User: What surface does this nanobody cover on the bacterial ribonuclease VapC?

Target: MSEVVLDASALLAVFNGEPGSDRVIEALPEAVISAVNLAEVATKLQERGMPDDRIRANIEALELTVIPLEMGLAIDTGLLRAATRSAGLSLGDRACLALAGSLGATAVTTDRAWQDLDIGIAIELAR

Starting nanobody: DVQLQASGGGSVQAGGSLRLSCVASQNVSSFFFTGWYRQVPGSQRERVALILKGLILYAGSVEGRFTISRDNAKNSIYLQMNNLKPEDSAVYYCRALGKSTYWGQGTQVTVSS

Modelled complex:
């Protein structure tokens, strides 16, 4: 059973060499990611100028365990809106949290806004 | 217990080349991450290059000039540094991640103009 779920910011920290990247790298053997968050990572890499072929090759080279957003997770993602509204979390952020909740896993993020959430889902700030 | 022994630093004129080596006391194929970092006095250690599973990444400042590689038969990790610039001067450290995180001792690279 996987111990952590990465949000998009955590995986982007690895690509960009940002603070927190080392913690995320250490977690990768035990990590999964929602397909929604992977889509966000691809978008952000493209926005920063990485060619599409390189984005695809780099993501594939990581051999990530990617979890599709099936109906149960999709509904749970939507239902997290009320509890997370004050923190301003995106649909993708909520997909990460829903997956973490469903697996009993810790969500790993670089976004400090997640630390204040009291939603019954374990959250770790990668720094 | 894993030991990483870094070597290959030295002094070189701008435009020159150096090859850093990092020999592991255990099989390097068992590490899911290997990388090179560098540090100038007064600054934080910064990532230069990594191999993470099949992913290879470089810092923007060295892309196209540096090449990281791994030789499983020699239990070694390399950083080939070409077209060196004075701003590449730093202490270079190798790093590996398996059951734990392991750091090599630094090797000094000095590039004079």

Model: It covers a mostly helical patch where the target's hydrophobic F15, I25, L28 and L62 lie alongside acidic D22 and E26. Numbering runs sequentially along each chain, not by an antibody scheme. All structures and binding effects here are computed, and would need experiments to confirm them.

User: What does L52V do in the binder's CDR2?

Model: Binder L52 rests against target I25, L28 and L62. With valine, the modelled interaction gets weaker, so the starting design remains the running best. V52 reaches only target L62, although binder F32 picks up target L28. Valine is probably too short to span this hydrophobic patch.

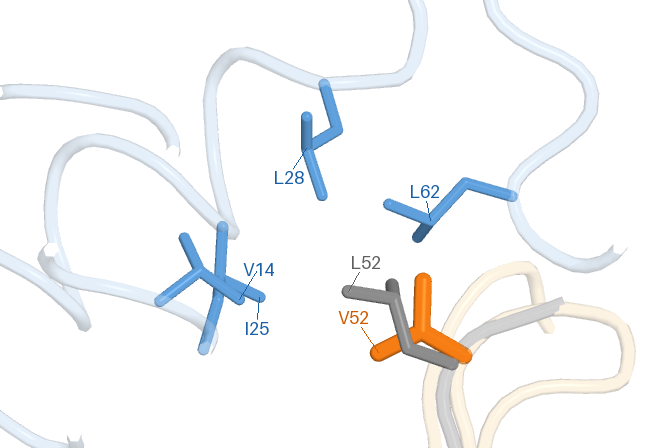
Binder L52V near target I25, L28 and L62, with the old side chain gray, the new one orange and target residues blue. Each close-up shows one of several predicted models, with close polar atoms joined by dashes; the text goes by what most predictions agree on, which may be fewer bonds.

User: What about F32H+G54R?

Model: Binder F32, in CDR1, touches target I25 and P29, while G54, in CDR2, shares a backbone hydrogen bond with target A61. The modelled interaction gets stronger, and this mutant becomes the running best.

H32 keeps target P29 and hydrogen-bonds to the backbone of target I25. Binder R54 retains the backbone bond, adds one to the target's E60 backbone, lies against target A61 and E63, and forms a salt bridge with that glutamate. Binder L55 also gains target A61. These additions plausibly outweigh the lost links from binder Y37 and R95 to target D22 and E26, respectively, but neither substitution can be credited alone.

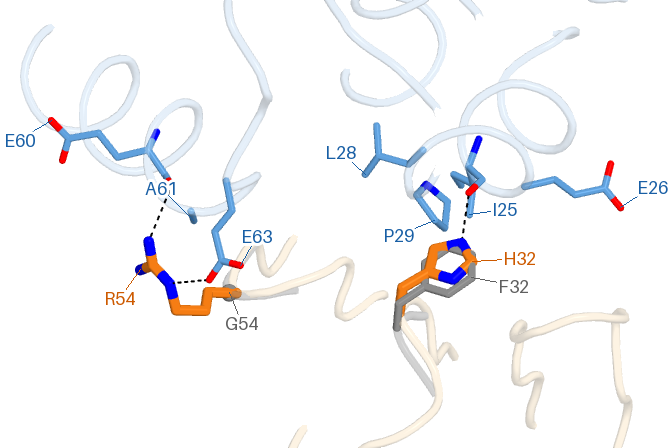
Binder F32H+G54R with target I25, P29, E60, A61 and E63.

User: And L52V+L97F?

Model: Binder L52 spans target I25, L28 and L62, and L97, in CDR3, touches target I25 and E26. This pair weakens the modelled interaction. V52 keeps only target L62 and F97 only target E26. Binder H32 loses its hydrogen bond, though L57 gains target V14. The retreat from target I25 is a likely cause, with phenylalanine's share unclear.

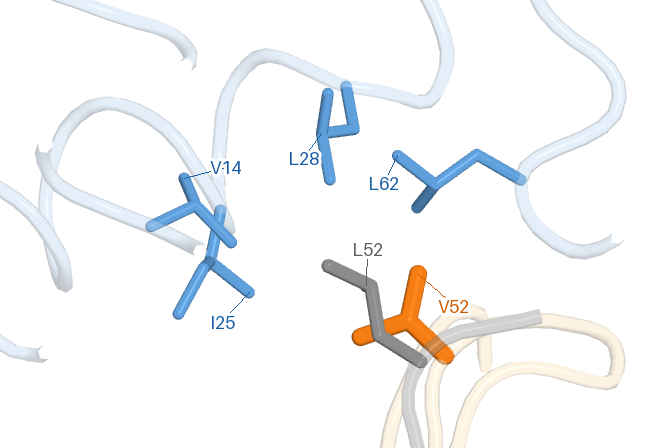
Binder L52V beside target V14, I25, L28 and L62.

User: How does L52G+L57F fare?

Model: Binder L52 covers target I25, L28 and L62, while L57, also in CDR2, meets target F15. The modelled interaction becomes much weaker. No reliable binding arrangement emerges, so the new contacts are unknown. Glycine may leave a hydrophobic gap, and phenylalanine may crowd its neighbours.

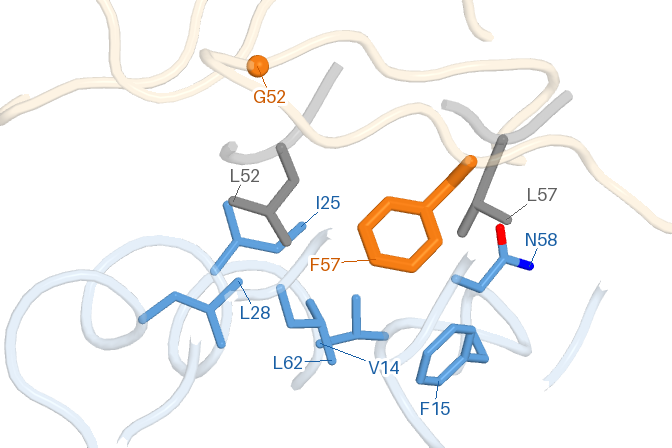
Binder L52G+L57F with target F15, I25, L28 and L62.

User: What happens with L55V?

Model: Binder L55 sits among target F15, N58, A61 and L62. Valine makes the modelled interaction much weaker. It loses target F15, and the hydrogen bonds from binder H32 to target I25 and binder R54 to target A61 disappear. Leucine's extra reach seems to help seat the wider interface.

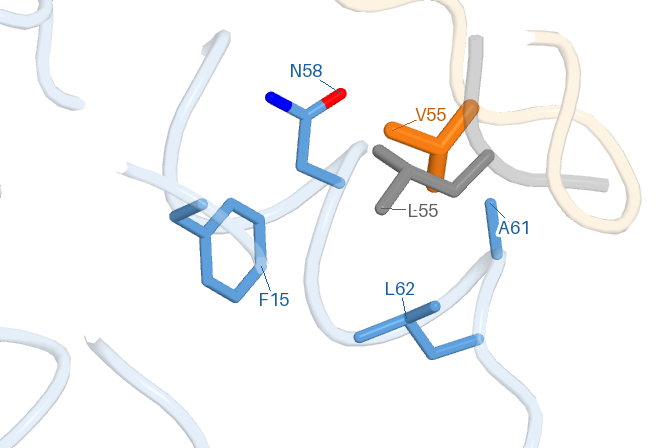
Binder L55V among target F15, N58, A61 and L62.

User: What about L52I+L55E?

Model: Both binder leucines touch target L62, with L52 also on target I25 and L28, and L55 on target F15, N58 and A61. The modelled interaction is far weaker, and the binder cannot be placed with confidence. Burying a charged glutamate is probably costly, though isoleucine's different branching may contribute.

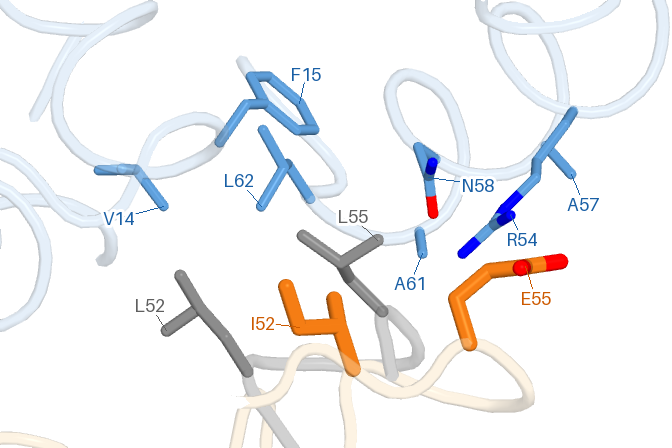
Binder L52I+L55E near target F15, N58, A61 and L62.

User: And F33H+L57F?

Model: Binder F33, in CDR1, leans on target I25, and L57 on target F15. The modelled interaction weakens greatly, leaving no dependable structure to inspect. Histidine's polarity or phenylalanine's bulk could be responsible. L57F appears in both this mutant and L52G+L57F, which makes it suspect without isolating it.

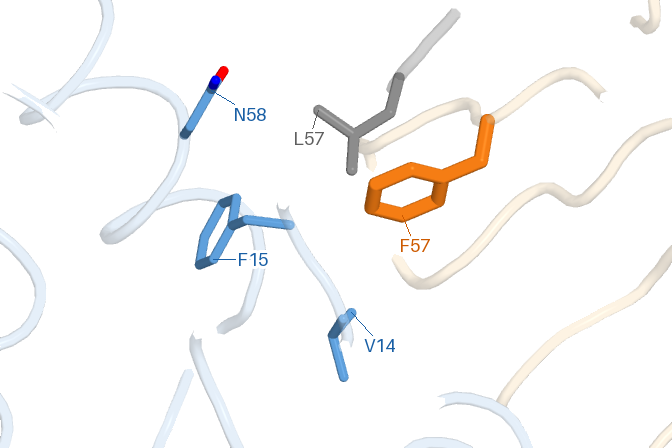
Binder L57F beside target V14, F15 and N58.

User: What does R95H do?

Model: Binder R95, in CDR3, forms a salt bridge with target D22. With histidine, the modelled interaction gets much weaker. H95 only grazes that aspartate, binder H32 loses its hydrogen bond, and binder L55 leaves target A61. Shorter and mostly uncharged, histidine probably cannot replace arginine's long, positive side chain.

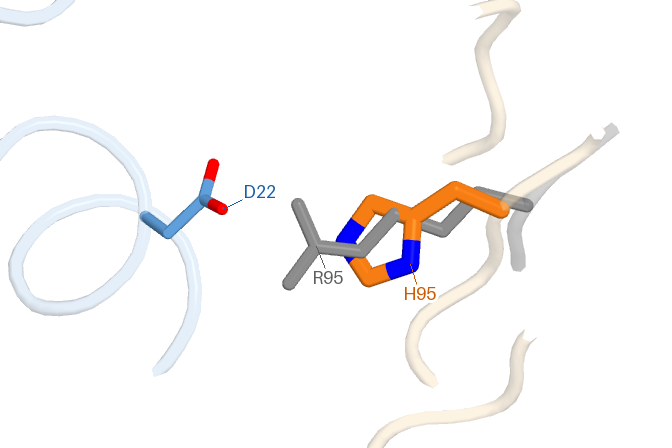
Binder R95H with target D22.

User: How about F33M?

Model: Binder F33 contacts target I25. The modelled interaction is essentially unchanged, and the running best keeps phenylalanine. Methionine touches the same residue, suggesting that this contact needs a hydrophobic side chain but not necessarily a ring.

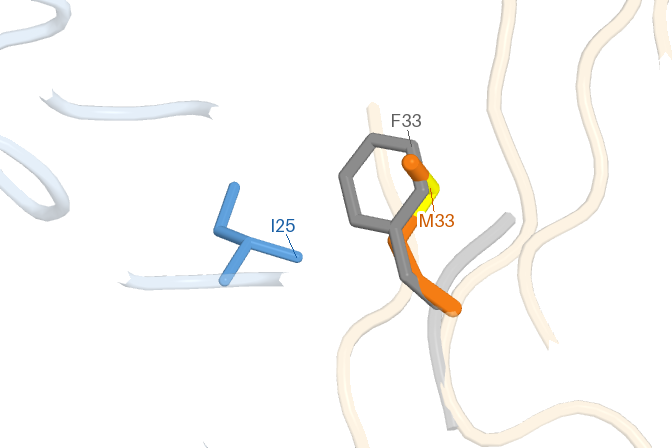
Binder F33M next to target I25.

User: What comes of L52M+L55W?

Model: Binder L52 and L55 together cover the target's hydrophobic F15, I25, L28 and L62. A much weaker modelled interaction results, with no trustworthy placement of the binder. Tryptophan may be too bulky for leucine's space, but its effect cannot be separated from methionine's.

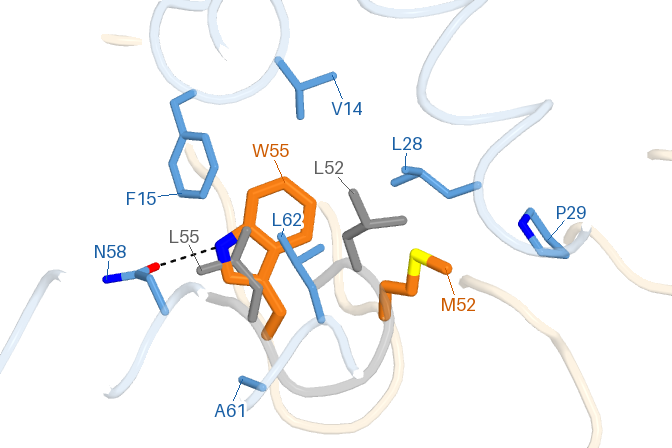
Binder L52M+L55W with target F15, L28, N58 and L62.

User: And R54N+L57W?

Model: Binder R54 engages target E60, A61 and E63, and L57 touches target F15. The modelled interaction gets much weaker. N54 keeps target A61 but loses target E60, and a hydrogen bond replaces the salt bridge to target E63. W57 bonds to the target's F15 backbone and rests on target G17.

Binder Y37 and R95 regain target D22 and E26, while binder H32 loses its hydrogen bond and L55 loses target A61. Giving up both the charge pair and the hydrophobic contact with target F15 probably costs more than the gains repay.

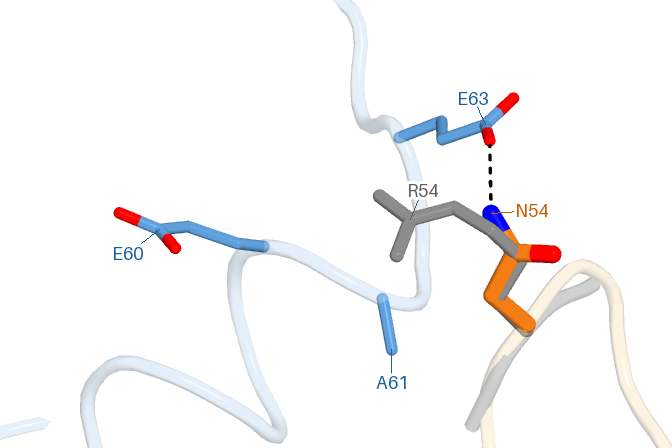
Binder R54N beside target E60, A61 and E63.

User: What about L52M+L55M?

Model: Binder L52 meets target I25, L28 and L62, and L55 meets target F15, N58, A61 and L62. The modelled interaction weakens sharply. Yet the methionines keep all those partners except target A61, and elsewhere only binder H32's hydrogen bond goes. The contacts hardly explain so large a change, though flexible methionine may fit less snugly than leucine.

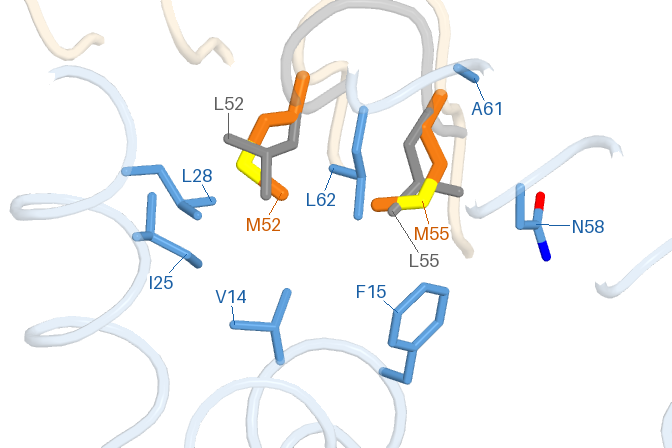
Binder L52M+L55M among target F15, I25, L28, A61 and L62.

User: What does V28I do?

Model: Binder V28, in CDR1, has no lasting contact with the target. The modelled interaction gets stronger, so V28I joins F32H+G54R in the running best. Isoleucine makes no steady contact either, so the contacts do not explain the gain. An effect on the loop's shape is one possibility.

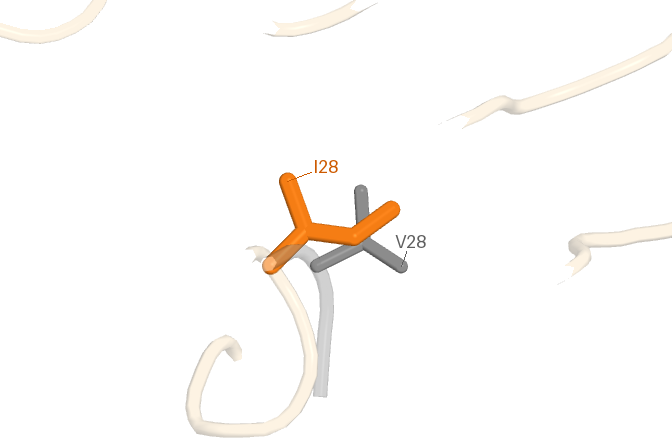
Binder V28I, with no target residue close enough to be drawn.

User: How does K53G+L55M fare?

Model: In the running best, binder K53, in CDR2, lies along target L28 and L62, and L55 touches target F15, N58 and L62. This mutant's modelled interaction is much weaker. G53 merely brushes target A61, while M55 keeps leucine's partners and adds that alanine. Losing lysine's long side chain may uncover the patch and loosen the loop, but methionine could also contribute.

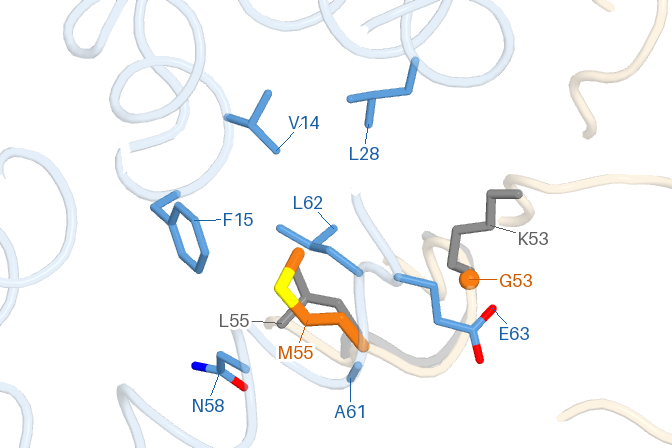
Binder K53G+L55M near target F15, L28, A61 and L62.

User: And H32Y+L97Y?

Model: Binder H32 bonds to the target's I25 backbone and touches target P29, while L97 contacts target I25 and E26. The tyrosines leave the modelled interaction far weaker. Y32 rests on target L28 and P29 without the hydrogen bond, and Y97 keeps only target E26. Binder F33 gains target E26 and Y37 gains target D22, but these apparently cannot offset the larger rings' loss of target I25.

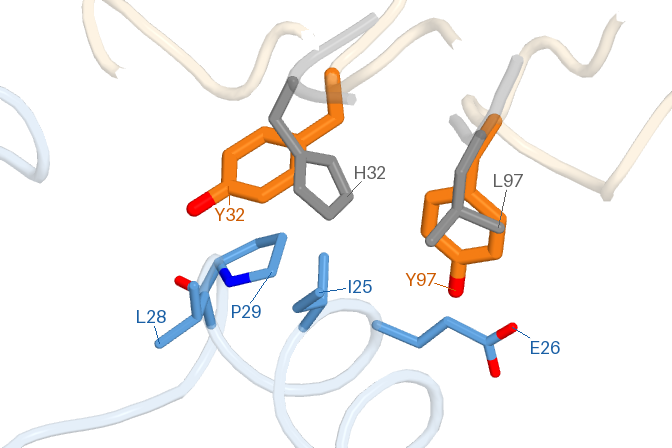
Binder H32Y+L97Y with target I25, E26, L28 and P29.

User: What happens with K53R+L97V?

Model: Binder K53 touches target L28 and L62, and L97 touches target I25 and E26. The modelled interaction gets stronger, and both substitutions enter the running best. R53 lies against target L28 and E63 and hydrogen-bonds to the backbones of target L62 and E63. V97 keeps leucine's partners. Arginine's added bonds are a plausible reason, although neither substitution is assessed alone.

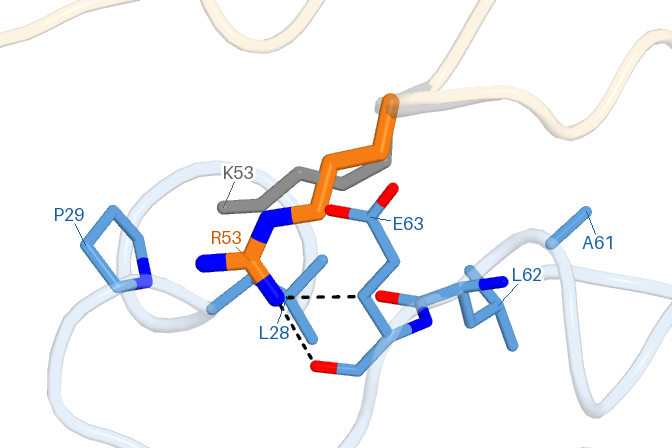
Binder K53R beside target L28, L62 and E63.

User: Which design is best overall?

Model: It carries V28I+F32H+K53R+G54R+L97V. Its modelled interaction is much stronger than the starting design's, and its interface is predicted with confidence.

Final nanobody: DVQLQASGGGSVQAGGSLRLSCVASQNISSFHFTGWYRQVPGSQRERVALILRRLILYAGSVEGRFTISRDNAKNSIYLQMNNLKPEDSAVYYCRAVGKSTYWGQGTQVTVSS

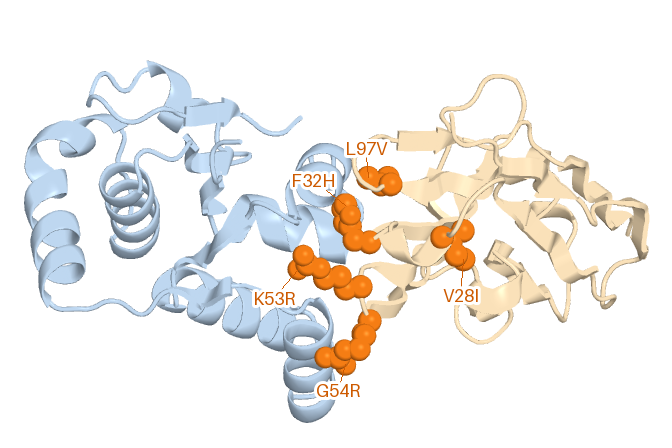
The whole final complex, with the target pale blue, the binder pale orange and side chains that differ from the start as orange spheres.

User: What does this target want from a binder?

Model: The predictions favor a hydrophobic centre of binder leucines 52, 55 and 57 over target F15, I25, L28 and L62. Single substitutions support leucine over valine at 52 and 55, while the evidence at 57 comes only from pairs.

Around that centre, they favor hydrogen-bond donors and positive charge: binder H32 on the target's I25 backbone, R53 on its L62 and E63 backbones, and binder R54 and R95 paired with target E63 and D22. The framework adds a bond from binder R47 to the target's V14 backbone, and a salt bridge from binder E63 to target R54.

Target I25 is also covered by phenylalanine or methionine at binder position 33, and leucine or valine at 97. Isoleucine is favored at binder position 28 for reasons the contacts do not show.

The predictions argue against shortening binder L52 or L55, or replacing R95 with histidine. With less certainty, because the substitutions come in pairs, they also disfavor glycine at 53, methionine at 52 and 55, negative charge at 55, asparagine at 54, tyrosine at 32, and aromatic rings at 55, 57 or 97.